A proline set within a helix, with isoleucines and a tyrosine nearby, marks this site on odorant-binding protein A10/ejaculatory bulb-specific protein 3 from the aphid Cinara cedri. The binder is a nanobody. Every structure here is a computer model, and every binding outcome is a prediction drawn from those models.

The target: MNSSIALALFCLLSMHFGCPTAKPATDNDEEIKDVKEYLKRFDNLDVDQILSSDRLLDSHIKCYLNTAPCIPIARDLKRALPIVASNGCKDCNDIQIKNIKKALAYVKTKRAPEWTQMVALYDPTGTNLSKFLTD

The starting nanobody: QVQLQESGGGLVQAGGSLRLSCVASGRTDGLGAMVWFRQAPGKERKFVAAISSVGTYYAESVKGRFTISRDNAKNTVHLQMNSLKPEDTAVYYCHSIDTRRYLEYWGKGTQVTVSS

Here is the predicted structure of the unmutated complex.
Amino acid sequence: MNSSIALALFCLLSMHFGCPTAKPATDNDEEIKDVKEYLKRFDNLDVDQILSSDRLLDSHIKCYLNTAPCIPIARDLKRALPIVASNGCKDCNDIQIKNIKKALAYVKTKRAPEWTQMVALYDPTGTNLSKFLTD
Amino acid sequence: QVQLQESGGGLVQAGGSLRLSCVASGRTDGLGAMVWFRQAPGKERKFVAAISSVGTYYAESVKGRFTISRDNAKNTVHLQMNSLKPEDTAVYYCHSIDTRRYLEYWGKGTQVTVSS
């Protein structure tokens, strides 16, 4: 028997280790009980790096729109979208607000169709995210 | 915890109709919009329709053929799918976000197959 075939059969027979059964479950995993503490993870986020790369921005937007898997930082940012949309980010610091305003203005201007979908998902009344665009 | 359970999928001929249901159970008091997505094999997941307290929203590919509705007494959202086409073949997922607890929920999906 060919050694390549035997190795392939061994891998198939040994597949009792967890293959990713990835599901869009709620295993991001815990309720956020301290919003201000959760948002601190974004204090060093380089928004300009994300916005200046079409590929990286596409990856984030598709994650937020549920059309592609999320890289870890995009998954964390996605969880922040309902926070921003629900209370006007009252727990945000000045750096976070500046970054939010820059990012939302860019997406609305340069990615208008995706902006519309984001509003439908995260700000269905259309009244909260737009507040960051009037300043 | 919230659980979303889809039902009503199946096999149907082109031009036919199906009615999908999504029942929400558990701590549903914080759920916002109820949303349907679909994913065909080998393709990206796509938005289909959403219903919130202020209105309904549809993808262009389904406008006029699909109708989303909500039965608040039963915590159920329906998707009436008329004039079905083979390109509507997909797994349909129910989705919602708890805006009080900042958690998202997905159903397990229901298969819709439209034969030509």

Numbering runs sequentially along each chain and follows no antibody scheme. All substitutions are in the nanobody, and each mutant is compared with the template, the best design so far.

Q: How does predicted affinity change with A33V and Y102F?

A: It rises, and this mutant becomes the template. In CDR1, A33 has no steady contact, whereas valine reaches the target's P124. In CDR3, F102 keeps tyrosine's packing against the target's I32, P82 and I83 and its backbone hydrogen bond to R79, but loses V35. The new valine contact may help, though the two substitutions cannot be judged separately.

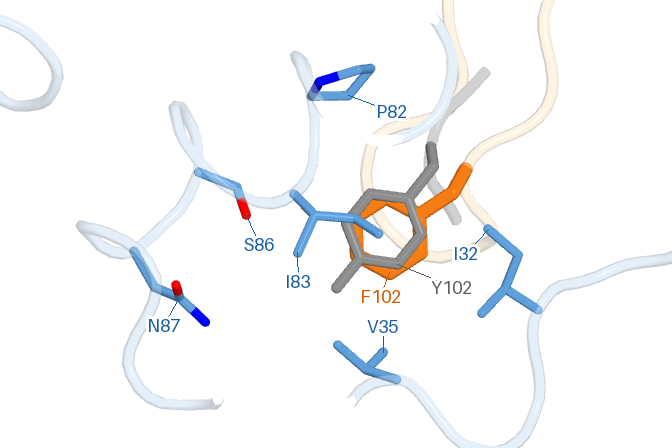
Y102F near the target's I32, V35, P82 and I83, with the old side chain gray, the new one orange and target residues blue. The close-ups each come from a single predicted structure, whose polar contacts are dashed; the text counts only contacts that most of the models share.

Q: Is the F102L mutant predicted to bind more strongly?

A: No, it appears to bind far more weakly. The model cannot place it reliably on the target. Leucine is still hydrophobic, so the patch formed by the target's I32, P82 and I83 probably needs the reach and flat face of a ring.

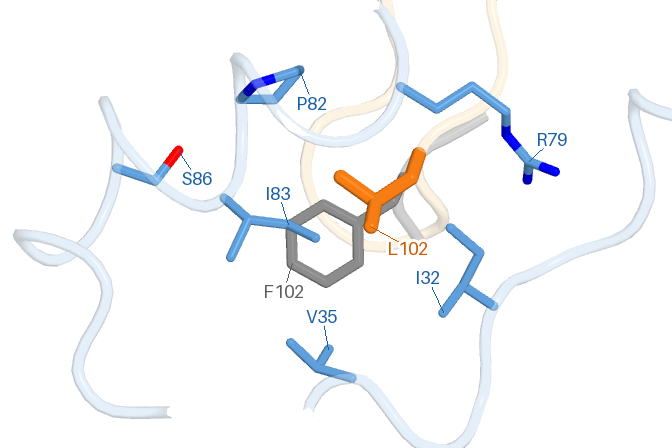
F102L beside the target's I32, R79, P82 and I83.

Q: Does E104Q make the nanobody stick better?

A: No, it makes predicted binding worse. E104 in CDR3 forms a salt bridge with the target's K78, while glutamine only grazes that lysine and its surroundings. The two side chains are similar in size, which points to the charge as what matters.

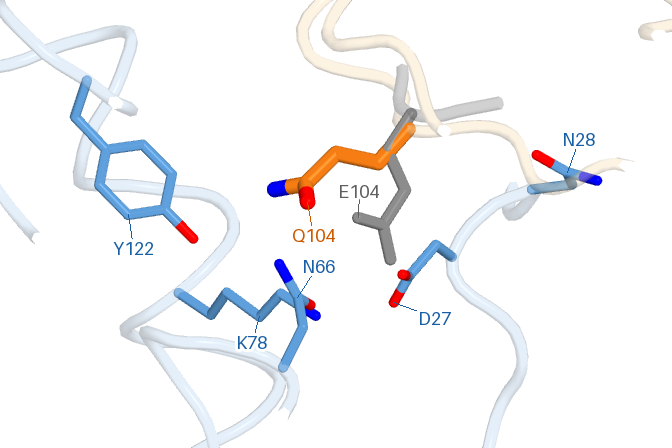
E104Q with the target's N28, N66, K78 and Y122.

Q: What is the net effect of F102V with L103N?

A: A large loss in predicted binding, with no dependable model of the complex. The ring at 102 goes, and so does the CDR3 leucine that lies along the target's acidic D29, E30 and E31. Given F102L, losing the ring could be explanation enough.

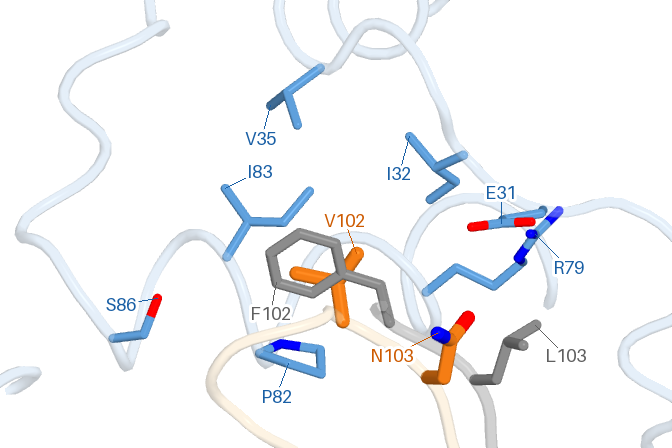
F102V and L103N near the target's E31, I32, P82 and I83.

Q: What happens to predicted affinity with F102I and L103V?

A: It falls sharply, and again the binding position is uncertain. Both positions stay hydrophobic, but their new side chains are smaller and branch close to the backbone. They may be unable to cover the surface that F102 and L103 do.

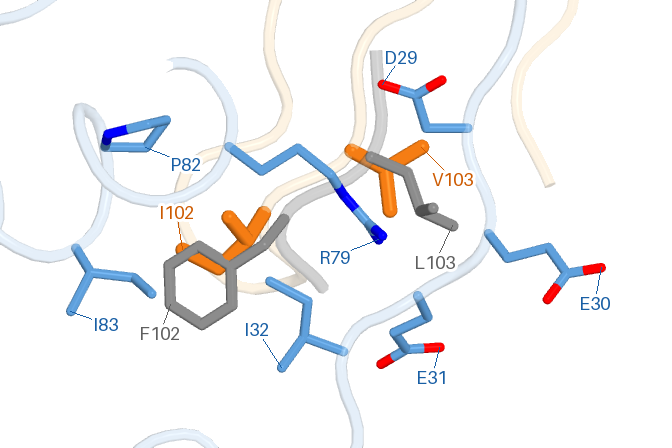
F102I and L103V among the target's D29, E30, E31, I32 and P82.

Q: Is a mutant with T99F and F102Y expected to bind more tightly?

A: Yes, it appears tighter, and it is the new template. T99 in CDR3 has no lasting contact, but phenylalanine packs against the target's P82, Y122 and P124. Aromatic faces generally sit well on proline rings. Tyrosine at 102 also regains the target's V35, so either substitution could contribute.

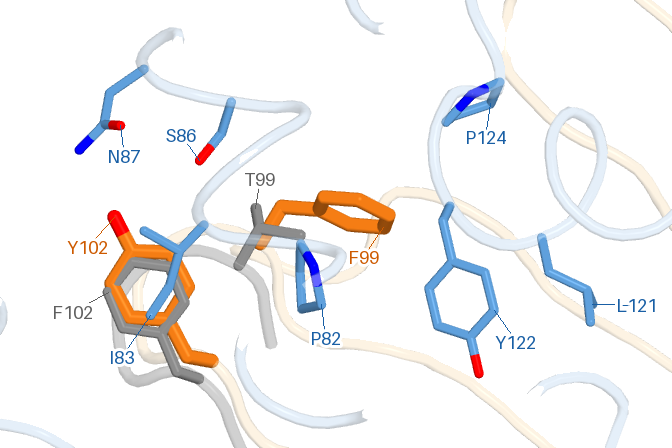
T99F and F102Y with the target's P82, I83, Y122 and P124.

Q: Do Y102V and L103I improve the nanobody's hold?

A: No, predicted binding gets much worse. V102 still touches the target's I32, P82 and I83 and keeps the backbone hydrogen bond, but misses V35. I103 merely brushes the acidic stretch where leucine rests, and Y57 in CDR2 loses the target's T116 and Q117. Touching mostly the same residues may count for little when a smaller side chain buries less of them.

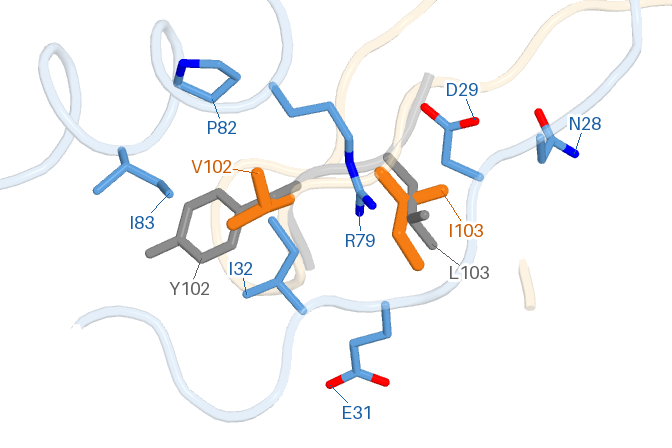
Y102V and L103I near the target's E31, I32, R79, P82 and I83.

Q: What do S52G and R101K do to binding overall?

A: They bring a net predicted loss. Glycine gives up the contact that S52, in CDR2, makes with the target's P124, while lysine in CDR3 lies against the target's E31 as arginine does. The nanobody's F37 and Y57 lose contacts too. The missing serine is a plausible cause, but it is not tested alone.

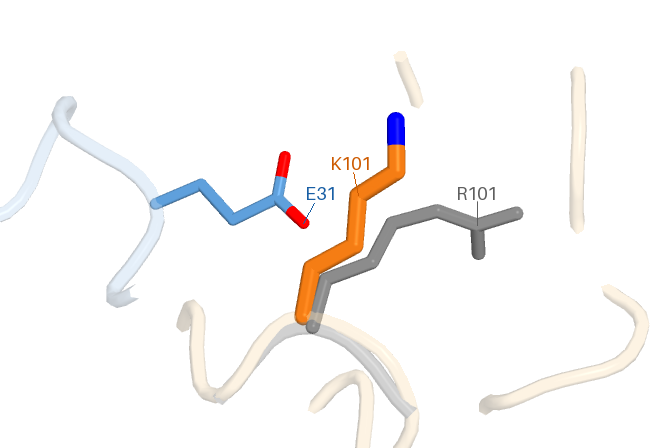
R101K beside the target's E31.

Q: How does predicted affinity respond to Y57D and R101F?

A: It drops steeply. Y57 lies across the target's helix at T116, Q117 and A120, which the short, charged aspartate scarcely reaches. F101 still meets the target's E31, but removes a positive charge beside an acidic stretch. The backbone hydrogen bond from Y102 to the target's R79 also disappears, and new contacts elsewhere apparently fail to compensate.

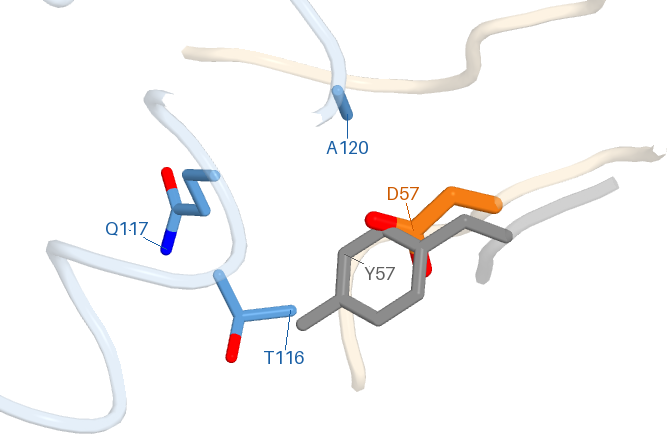
Y57D against the target's T116, Q117 and A120.

Q: Is the I97W mutant predicted to bind more strongly?

A: Yes, it appears stronger, and it takes over as the template. I97 in CDR3 touches the target's P82 and Y122. Tryptophan keeps both and adds K78 and R79, whose long side chains offer carbon surface to a broad ring. This substitution comes alone, so the gain is its own, probably through fuller packing.

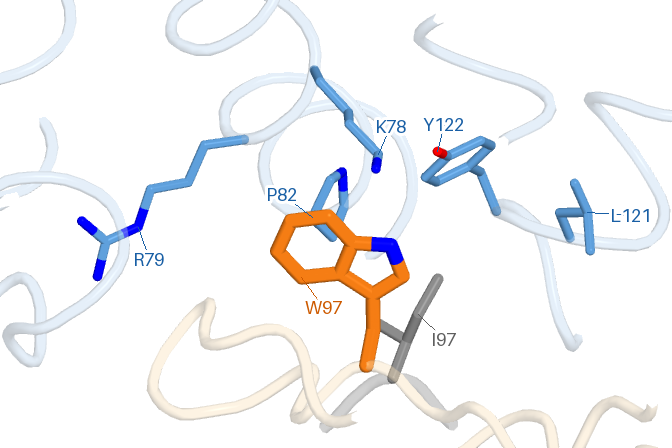
I97W with the target's K78, R79, P82 and Y122.

Q: Do S52I and V54L help the nanobody stick?

A: No, predicted binding worsens. These CDR2 positions still pack against the target's P124 and T125, respectively, but isoleucine cannot make the hydrogen bond that S52 forms with the backbone of P124 in this template. The nanobody's S53 gains a backbone bond there, so the contacts explain the loss only partly.

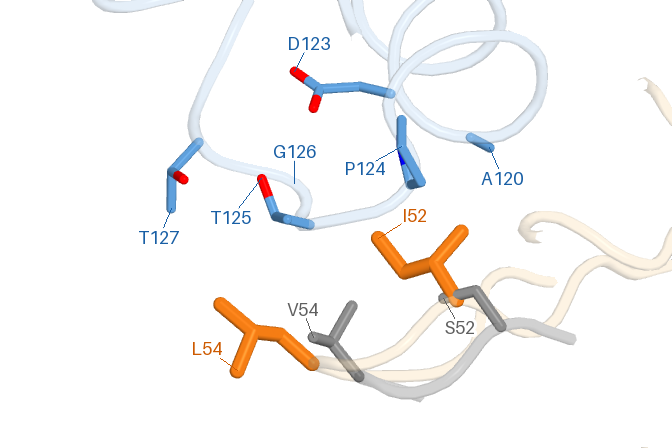
S52I and V54L along the target's D123, P124 and T125.

Q: What is the net effect of H95Q with L103Y?

A: A large predicted loss. Position 95, at the base of CDR3, only skims the target's N66 either way. Y103 keeps the target's E31 but trades D29 and E30 for N28 and R79, while the nanobody's V33, F37 and Y57 each lose a contact. The larger ring may shift the whole interface, though H95Q could share the blame.

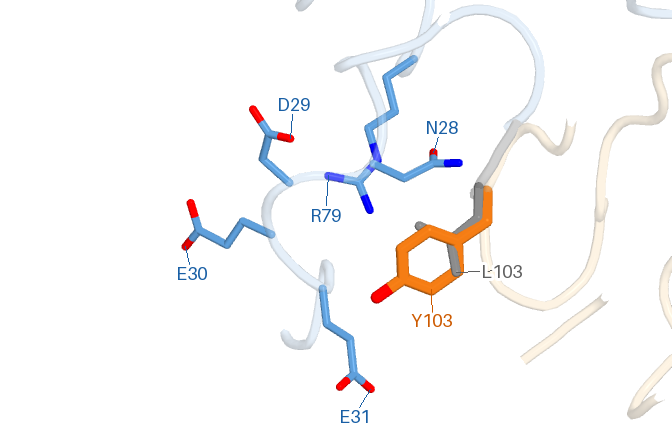
L103Y among the target's N28, D29, E30, E31 and R79.

Q: Where does predicted affinity go with F99W and Y102E?

A: Far down, and no trustworthy complex emerges. Glutamate replaces the ring at 102 with a charge facing the target's nonpolar I32, V35, P82 and I83. That likely mismatch leaves it unclear whether tryptophan could fit at 99.

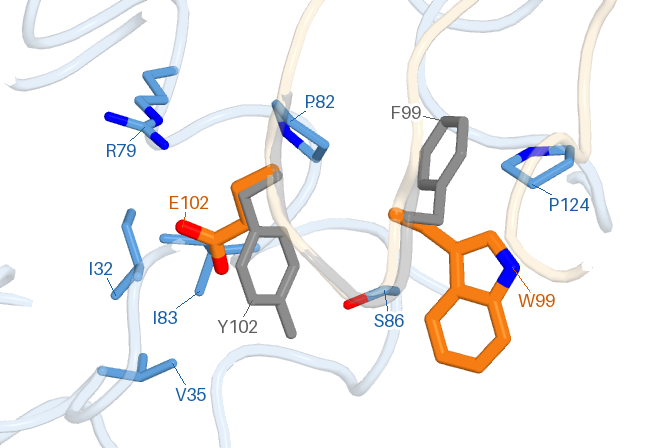
F99W and Y102E, laid onto the earlier design's pose, near the target's I32, P82, I83 and P124.

Q: Is the mutant carrying F99E and Y102A expected to bind more tightly?

A: No, it appears far weaker, and the model finds no convincing placement. Two rings that pack against the target's P82 vanish together. Alanine presumably leaves a gap, and glutamate would be costly to bury between prolines.

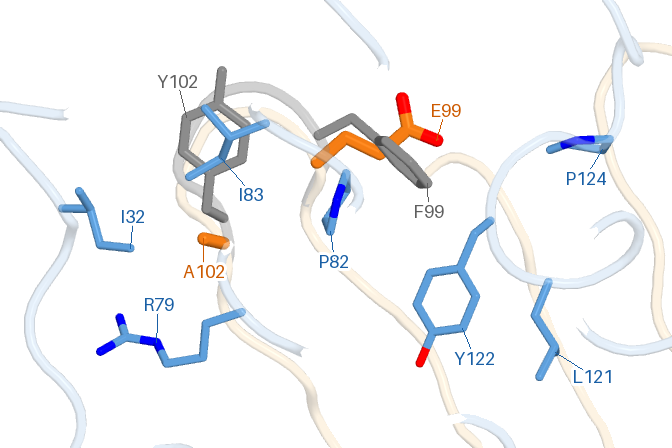
F99E and Y102A near the target's I32, P82, Y122 and P124.

Q: Do V33R and Y102T make the nanobody stick better?

A: No, they make predicted binding much worse, and the docking is unreliable. Arginine puts a long, charged side chain where valine meets the target's P124, and threonine removes the ring at 102. Every mutant lacking that ring fares badly, so arginine's own effect is unknown.

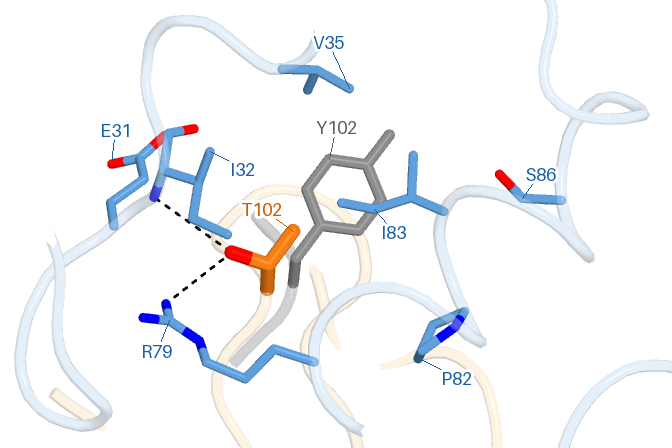
Y102T beside the target's I32, V35, P82 and I83.

The best design overall is the I97W mutant, which also carries A33V and T99F, with tyrosine restored at 102. Its modelled interface is confident, and it is predicted to bind far better than the starting nanobody.

Its sequence: QVQLQESGGGLVQAGGSLRLSCVASGRTDGLGVMVWFRQAPGKERKFVAAISSVGTYYAESVKGRFTISRDNAKNTVHLQMNSLKPEDTAVYYCHSWDFRRYLEYWGKGTQVTVSS

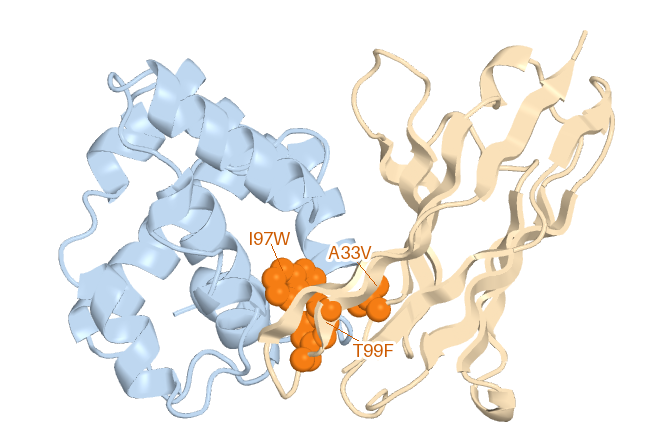
The final complex, with the target pale blue, the nanobody pale orange and side chains that differ from the start as orange spheres.

For this target, the predictions favor a cluster of CDR3 aromatics around its P82: tryptophan at 97, phenylalanine at 99, and tyrosine or phenylalanine at 102. They also favor a negative charge at 104 to pair with the target's K78.

With less certainty, since these positions change only in pairs, they favor valine at 33 and serine at 52 beside the target's P124, tyrosine at 57 on its helix, and arginine at 101 and leucine at 103 along its acidic stretch. They weigh against neutralizing E104 and, above all, against giving up the ring at 102, even for another hydrophobic side chain.